Biochemist: The target is a plasmid stabilization system protein from Pseudomonadota: MKPAVFHPEALAELQEQAVFYEERSAGLGERFAVQVEAAVSLAVSMPGIGSPYRHGTRRVLPKDFPHSVVYREMADSLVILAVAPFKRKPAYWRHRK

The starting nanobody, numbered sequentially along its chain, is: QVQLVESGGGLVQAGGSLRLSCAASRRLDDSYVVAWFRQAPGKEREFVAKIRLSDGSTTYGDSVKGRFTISRDKGKNTVYLQMDSLKPEDTAVYYCAALGYTRRGYIGELGFYWGQGTQVTVSS

A model of the two together, with the target as the first chain:
């Protein structure tokens, strides 16, 4: 299995959104982080499981949250390019490597 | 794996100031965001402030903007919340939280850590 590597902006998205959810309901930000981690784990164990997406990427969806975990398989790693809210414009992350 | 301990709470008169500290059991690297939340009796937990350790950027809840300042000690494992112009409605238990990512194994570890809280009471 290849290790997951978060792009710095993808990690920032996860953290900011987790704080946002935690403000709305105690424990919700923690739950969001758990679901993102589970989605990343699935993509690491089965890189082909995610749906083909824009710009040579794939995506998996955390359970119960309106976000896509956008990733690309590289030679030595699986790079997490975005933890993208559904409401953001398509492929706003396209310049990330 | 990271323990957070808040301190600096206490009783203060309206208009006064307090400085809260959030000490981590180990150095938090640049991947961390540290946030303060508060909860008053009978109310839901409220976001107060956060700081991103990578670039020092800060965000504040609307109810505290302009009165509270979050900062970090770059040489130490401590984040501060300076609270000025305190009001009775600032009375709450204040919690710090740290969100980080540790590269470990194949998926890494996403950490969401909480302190036990410190009481702030603002008398009128």
């Amino acid at each position: 299995m290849k290790p997951a590597v978060f792009h710095p902006e993808a990690l920032a998205e996860l953290q900011e959104q987790a704080v946002f959810y935690e403000e709305r309901s105690a424990g919700l930000g923690e739950r969001f982080a758990v679901q993102v981690e589970a989605a990343v784990s699935l993509a690491v164990s089965m890189p082909g499981i995610g749906s083909p997406y824009r710009h040579g990427t794939r995506r998996v969806l955390p359970k119960d949250f309106p976000h896509s975990v956008v990733y690309r398989e590289m030679a030595d790693s699986l790079v997490i390019l975005a933890v993208a809210p559904f409401k953001r414009k398509p492929a706003y992350w396209r310049h990330r490597k | 794996q990271v323990q957070l301990v808040e301190s600096g709470g206490g009783l203060v008169q309206a208009g006064g100031s307090l400085r809260l500290s959030c000490a981590a059991s180990r150095r938090l690297d640049d991947s961390y965001v540290v946030a303060w939340f508060r909860q008053a009796p009978g109310k839901e937990r409220e976001f107060v402030a956060k700081i991103r350790l990578s670039d020092g950027s800060t965000t504040y809840g609307d109810s505290v903007k302009g009165r509270f300042t979050i900062s970090r000690d770059k040489g130490k494992n401590t984040v501060y919340l300076q609270m000025d112009s305190l009001k009775p409605e600032d009375t709450a238990v204040y919690y710090c939280a740290a969100l980080g990512y540790t590269r470990r194994g194949y998926i890494g570890e996403l950490g969401f850590y909480w302190g036990q809280g410190t009481q702030v009471t603002v008398s009128s």

Structural biologist: All structures and outcomes here come from computation rather than measurement.

Biochemist: The first trial makes G100S and Y106S in the binder's CDR3. What happens?

Structural biologist: It ranks far worse. Y106 lies against target M1, K2 and P3, with a backbone hydrogen bond to A4. Serine only grazes that area, and S100 finds no stable partner. Losing the ring plausibly hurts, though either edit could be responsible.

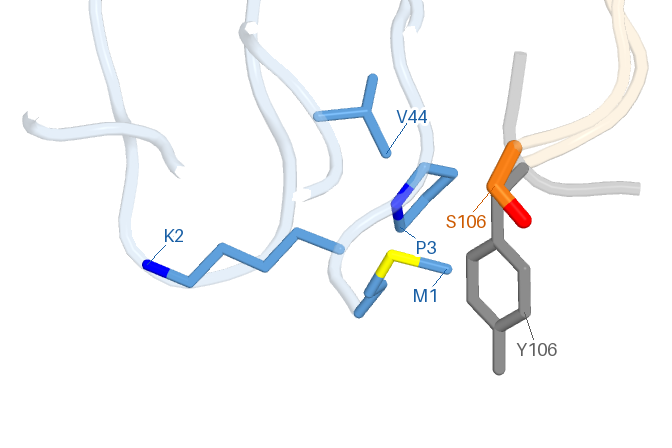
Y106S near target M1, K2, P3 and V44, with the old side chain gray, the new one orange and target residues blue. In every panel, a dashed line is a polar contact in that particular model; the text goes by what most predictions agree on, which may be fewer bonds.

Biochemist: What about I107G and G108P, also in CDR3?

Structural biologist: The rank is about level, so the incumbent stays. Glycine gives up isoleucine's contacts with target S41 and V44, while proline reaches F6 and V40. The loss and gain may cancel.

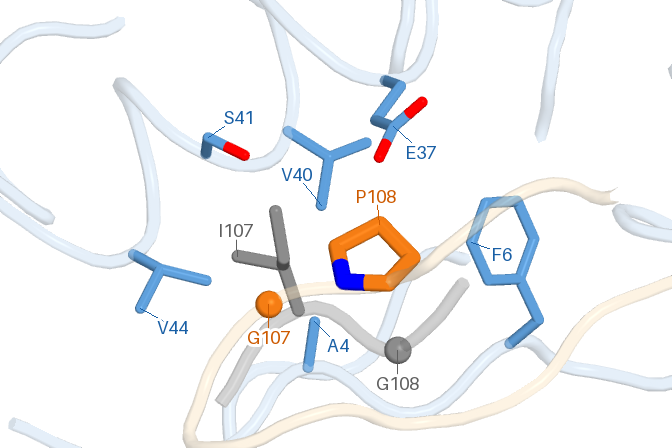
G108P and I107G near target A4, F6, E37, V40, S41 and V44.

Biochemist: And K50L in CDR2 with Y101S in CDR3?

Structural biologist: The calculation strongly disfavors them. L50 gains contact with target V19, but S101 loses tyrosine's packing against F6 and L11. Serine is probably too small to cover that hydrophobic patch.

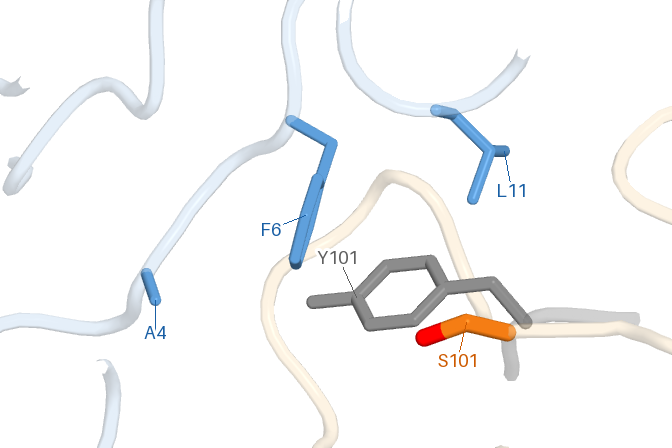
Y101S near target A4, F6 and L11.

Biochemist: How do the CDR3 edits L99F and R103V fare?

Structural biologist: They give a much poorer predicted binder. F99 keeps the backbone hydrogen bond to target Q15 and the contact with V19, but stops packing against Q15. Position 103 hardly engages the target either way, so I suspect the ring fits badly.

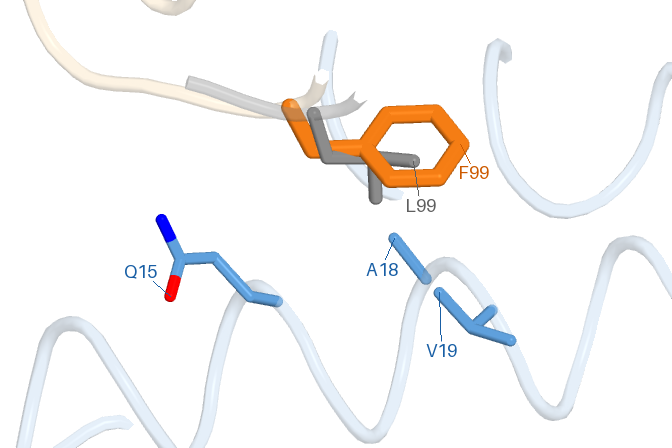
L99F near target Q15, A18 and V19.

Biochemist: Suppose CDR2 takes R52V and CDR3 takes Y101V?

Structural biologist: That ranks much worse. R52 touches target A12, hydrogen-bonds to Q15 and forms a salt bridge with E16, while Y101 covers F6 and L11. Neither short valine holds a lasting contact.

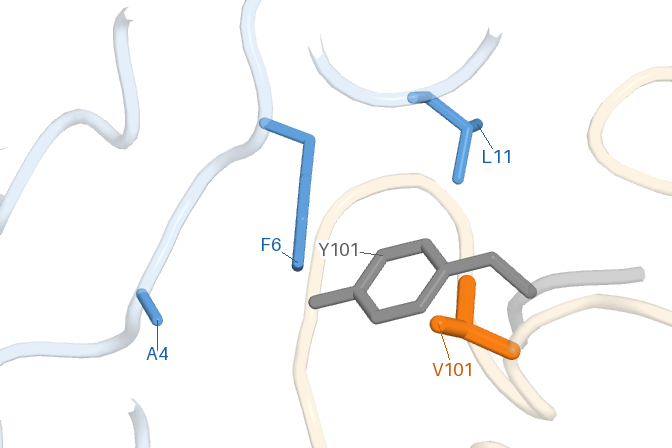
Y101V near target A4, F6 and L11.

Biochemist: What comes of Y106W with L110F, further along CDR3?

Structural biologist: The ranking is essentially unchanged, and neither edit is kept. W106 retains target M1 and the backbone bond to A4, but releases K2 and P3. F110 still touches L14, trading E37 for L11, Q15 and A33. These large rings seem tolerated.

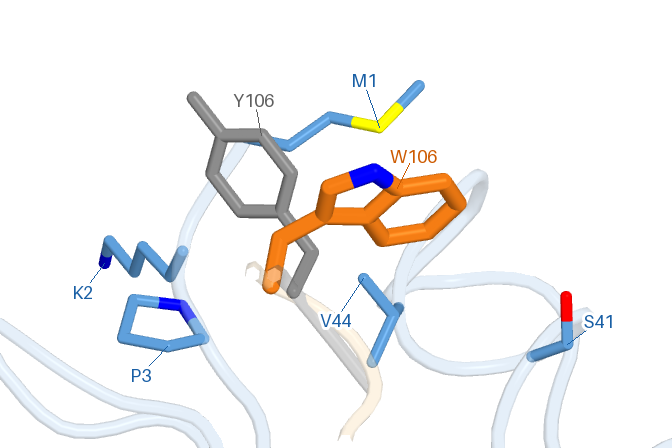
Y106W near target M1, K2, P3, S41 and V44.

Biochemist: And G108L with E109H, in the same loop?

Structural biologist: This ranks better and becomes the incumbent. Both old residues merely brush target E37. Now L108 rests on F6, and H109 hydrogen-bonds to E37, as does the backbone of binder L110. Binder I107 leaves target S41 and V44. Covering a hydrophobic ring and removing an acid beside an acid may both help.

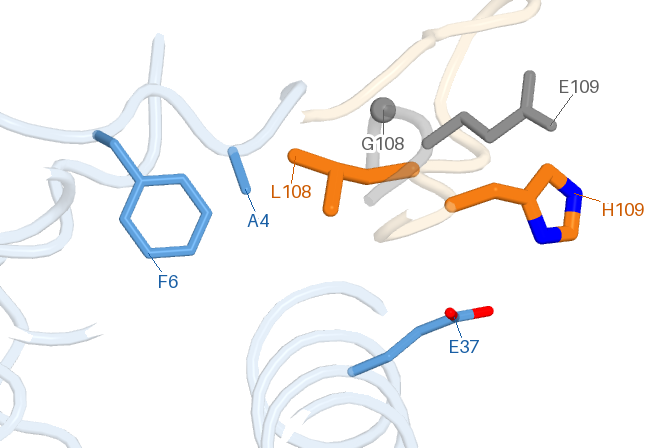
G108L and E109H near target A4, F6 and E37.

Biochemist: On that incumbent, what do L99Q and L110Y do?

Structural biologist: They are heavily disfavored by the calculation. Q99 adds a hydrogen bond to target Q15's backbone, but Y110 keeps only L14 and A33 as packing partners, losing F6, V36 and E37. The extra bond apparently cannot offset the poorer fit.

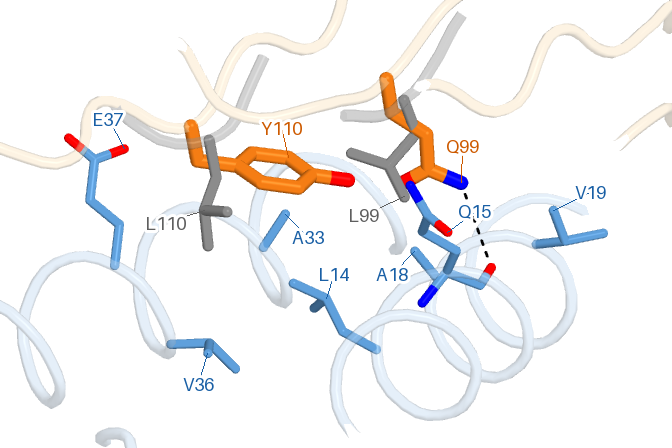
L110Y and L99Q near target L14, Q15, A18, V19, A33, V36 and E37.

Biochemist: What about L99M and G100T?

Structural biologist: The pair ranks far worse. M99 touches target V19 but loses both packing and the backbone bond with Q15, which position 100 still only skims. Binder Y101 also leaves target F6, suggesting a disturbed loop.

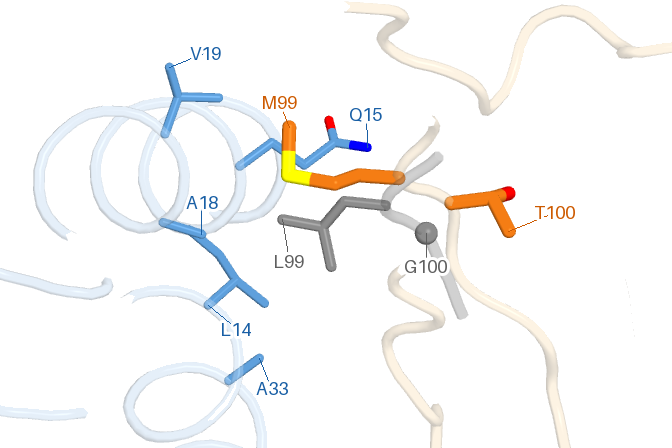
L99M and G100T near target L14, Q15, A18, V19 and A33.

Biochemist: And L99I with I107R?

Structural biologist: That is a better predicted binder, and both edits carry forward. I99 preserves leucine's contacts with target Q15, and position 107 has no persistent partner before or after. Framework R45 gains contact with target A26, but the contacts don't really explain the improvement.

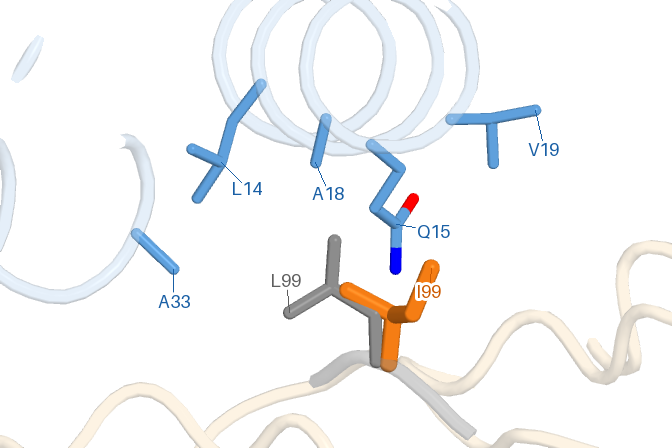
L99I near target L14, Q15, A18, V19 and A33.

Biochemist: How does S31P in CDR1 do alongside I99R?

Structural biologist: It ranks far worse, and the prediction cannot place the binder reliably. In the incumbent, both positions hydrogen-bond to target Q15 through their backbones. Proline might distort CDR1, or arginine might crowd the site, but that is conjecture.

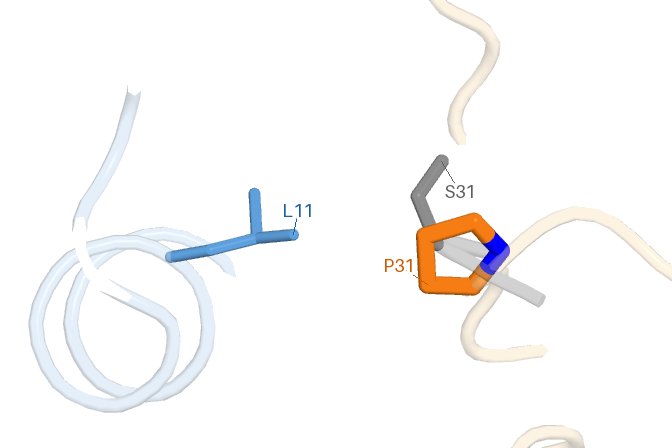
S31P near target L11, with the variant laid onto the incumbent's pose.

Biochemist: What about S31L with Y106D?

Structural biologist: The calculation disfavors it. L31 loses the backbone bond to target Q15. D106 gives up tyrosine's hydrogen bond to M1's backbone and its packing along M1, K2 and P3. A small, charged side chain probably covers that stretch poorly.

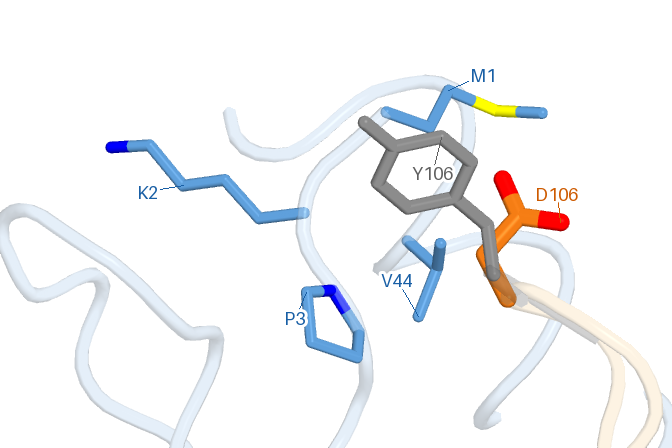
Y106D near target M1, K2, P3 and V44.

Biochemist: And T102E with L110I, both in CDR3?

Structural biologist: They rank better and join the incumbent. Position 102 has no regular target contact, and I110 keeps leucine's partners: target F6, L14, A33, V36 and E37. Binder R45 gains packing against target E22, while binder R52 loses its salt bridge to E16. Isoleucine may fit more snugly, but the contacts leave the cause open.

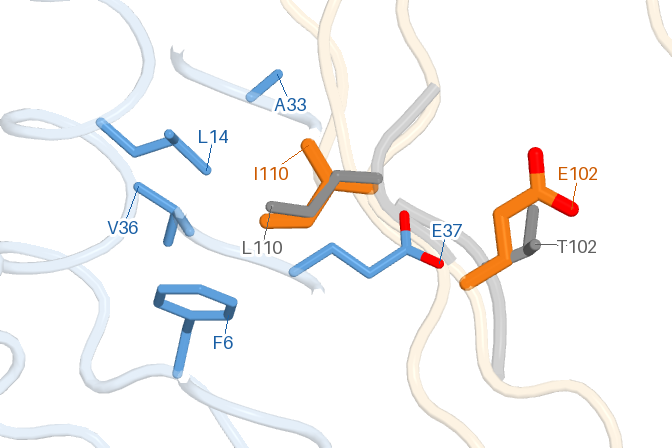
L110I and T102E near target F6, L14, A33, V36 and E37.

Biochemist: What happens with R52T and the reversal I110L?

Structural biologist: The result is a poorer predicted binder. L110 has the same partners as isoleucine, and T52 loses only a glancing contact with target A12. That fits a preference for isoleucine without isolating it.

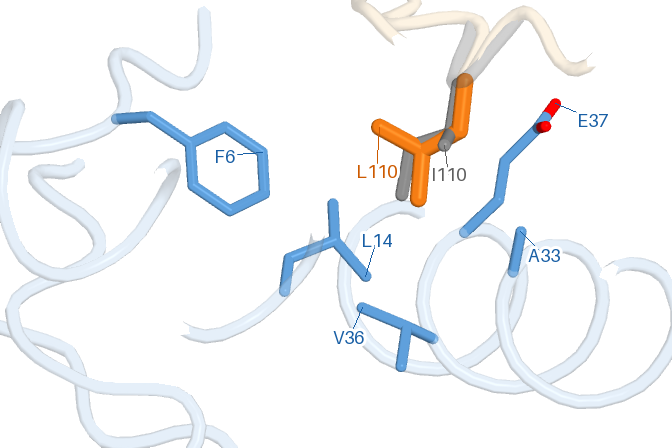
I110L near target F6, L14, A33, V36 and E37.

Biochemist: How about L108Q with I110N?

Structural biologist: It ranks much worse. By now L108 touches target A4, F6 and V40, and glutamine keeps only A4. N110 holds on to E37 but loses F6, L14, A33 and V36. Polar amides seem ill suited to this hydrophobic surface.

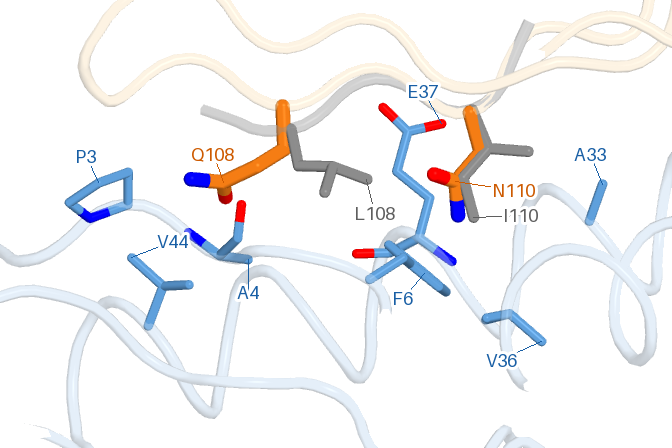
I110N and L108Q near target P3, A4, F6, A33, V36, E37 and V44.

Biochemist: And V33N in CDR1 with R103Y?

Structural biologist: The calculation finds little difference, so the incumbent stands. N33 keeps valine's contact with target Q15 and adds a hydrogen bond. Y103 bonds to A4's backbone, which arginine only grazes. The new bonds may merely replace bonds to water.

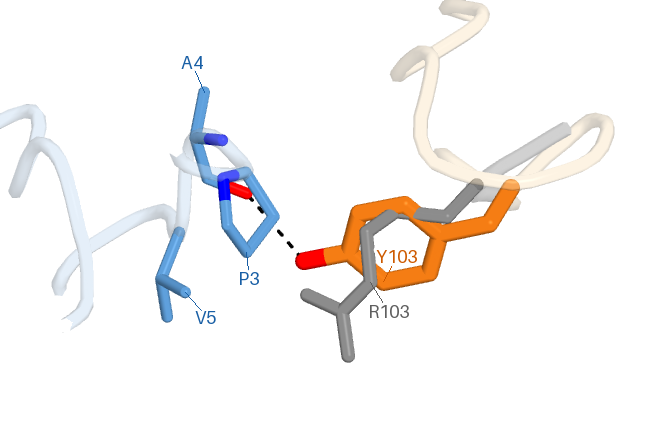
R103Y near target P3, A4 and V5.

Biochemist: What do Y32G in CDR1 and I110A do?

Structural biologist: They make a far poorer predicted binder. A110 keeps the backbone bond to target E37 but loses all of isoleucine's packing, probably leaving a gap. Position 32 hardly reaches target Q15 either way, though neighboring binder S31 loses its bond there.

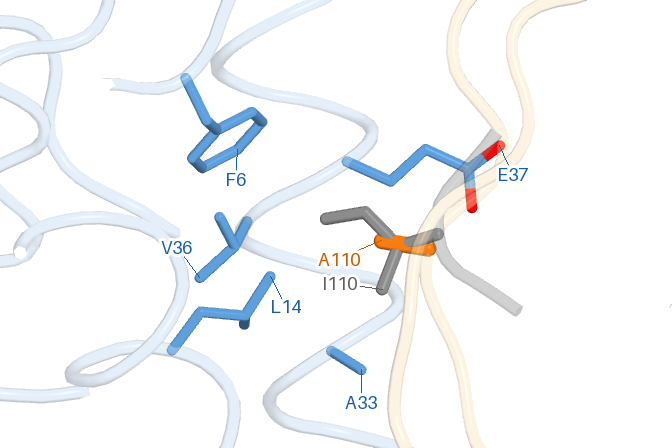
I110A near target F6, L14, A33, V36 and E37.

Biochemist: And Y101V with F112K in CDR3?

Structural biologist: These are strongly disfavored by the calculation. V101 still touches target F6 and L11 but lacks tyrosine's hydrogen bond to F6's backbone. K112 leaves phenylalanine's place against G29 and E30 for A33, V34 and a salt bridge with E37. That bridge apparently cannot make up for the lost rings.

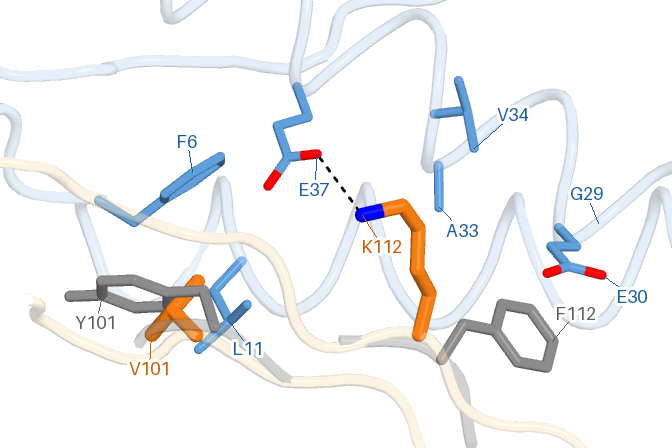
F112K and Y101V near target F6, L11, G29, E30, A33, V34 and E37.

Biochemist: Which design comes out best overall?

Structural biologist: The one carrying L99I, T102E, I107R, G108L, E109H and L110I. It ranks far better than the start, with a confidently predicted interface: QVQLVESGGGLVQAGGSLRLSCAASRRLDDSYVVAWFRQAPGKEREFVAKIRLSDGSTTYGDSVKGRFTISRDKGKNTVYLQMDSLKPEDTAVYYCAAIGYERRGYRLHIGFYWGQGTQVTVSS

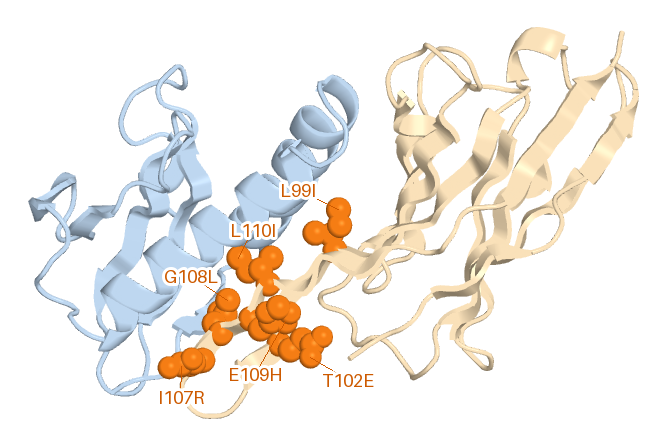
The final complex, with the target pale blue, the binder pale orange and side chains that differ from the start as orange spheres.

Biochemist: So what does this target want from a binder?

Structural biologist: Edits come in pairs, so individual preferences are inferences. The predictions favor hydrophobic CDR3 coverage around target F6: tyrosine at binder position 101, leucine at 108 and isoleucine at 110, which also reaches target L14, A33 and V36. They favor an aromatic ring at binder 106 against target M1, and phenylalanine at 112 against G29 and E30.

Polar anchors accompany that packing. Binder S31 and I99 bond through their backbones to target Q15, and binder H109 and the backbone of I110 bond to target E37. The unedited framework residues F37, R45, F47 and W114 together cover target V19, E22, E23, A26 and E30.

The calculation disfavors designs that shrink binder 101 or 106, put polar residues at 108 or 110, reduce 110 to alanine, or stray from leucine and isoleucine at 99. An added hydrogen bond or salt bridge does not appear to repay lost packing.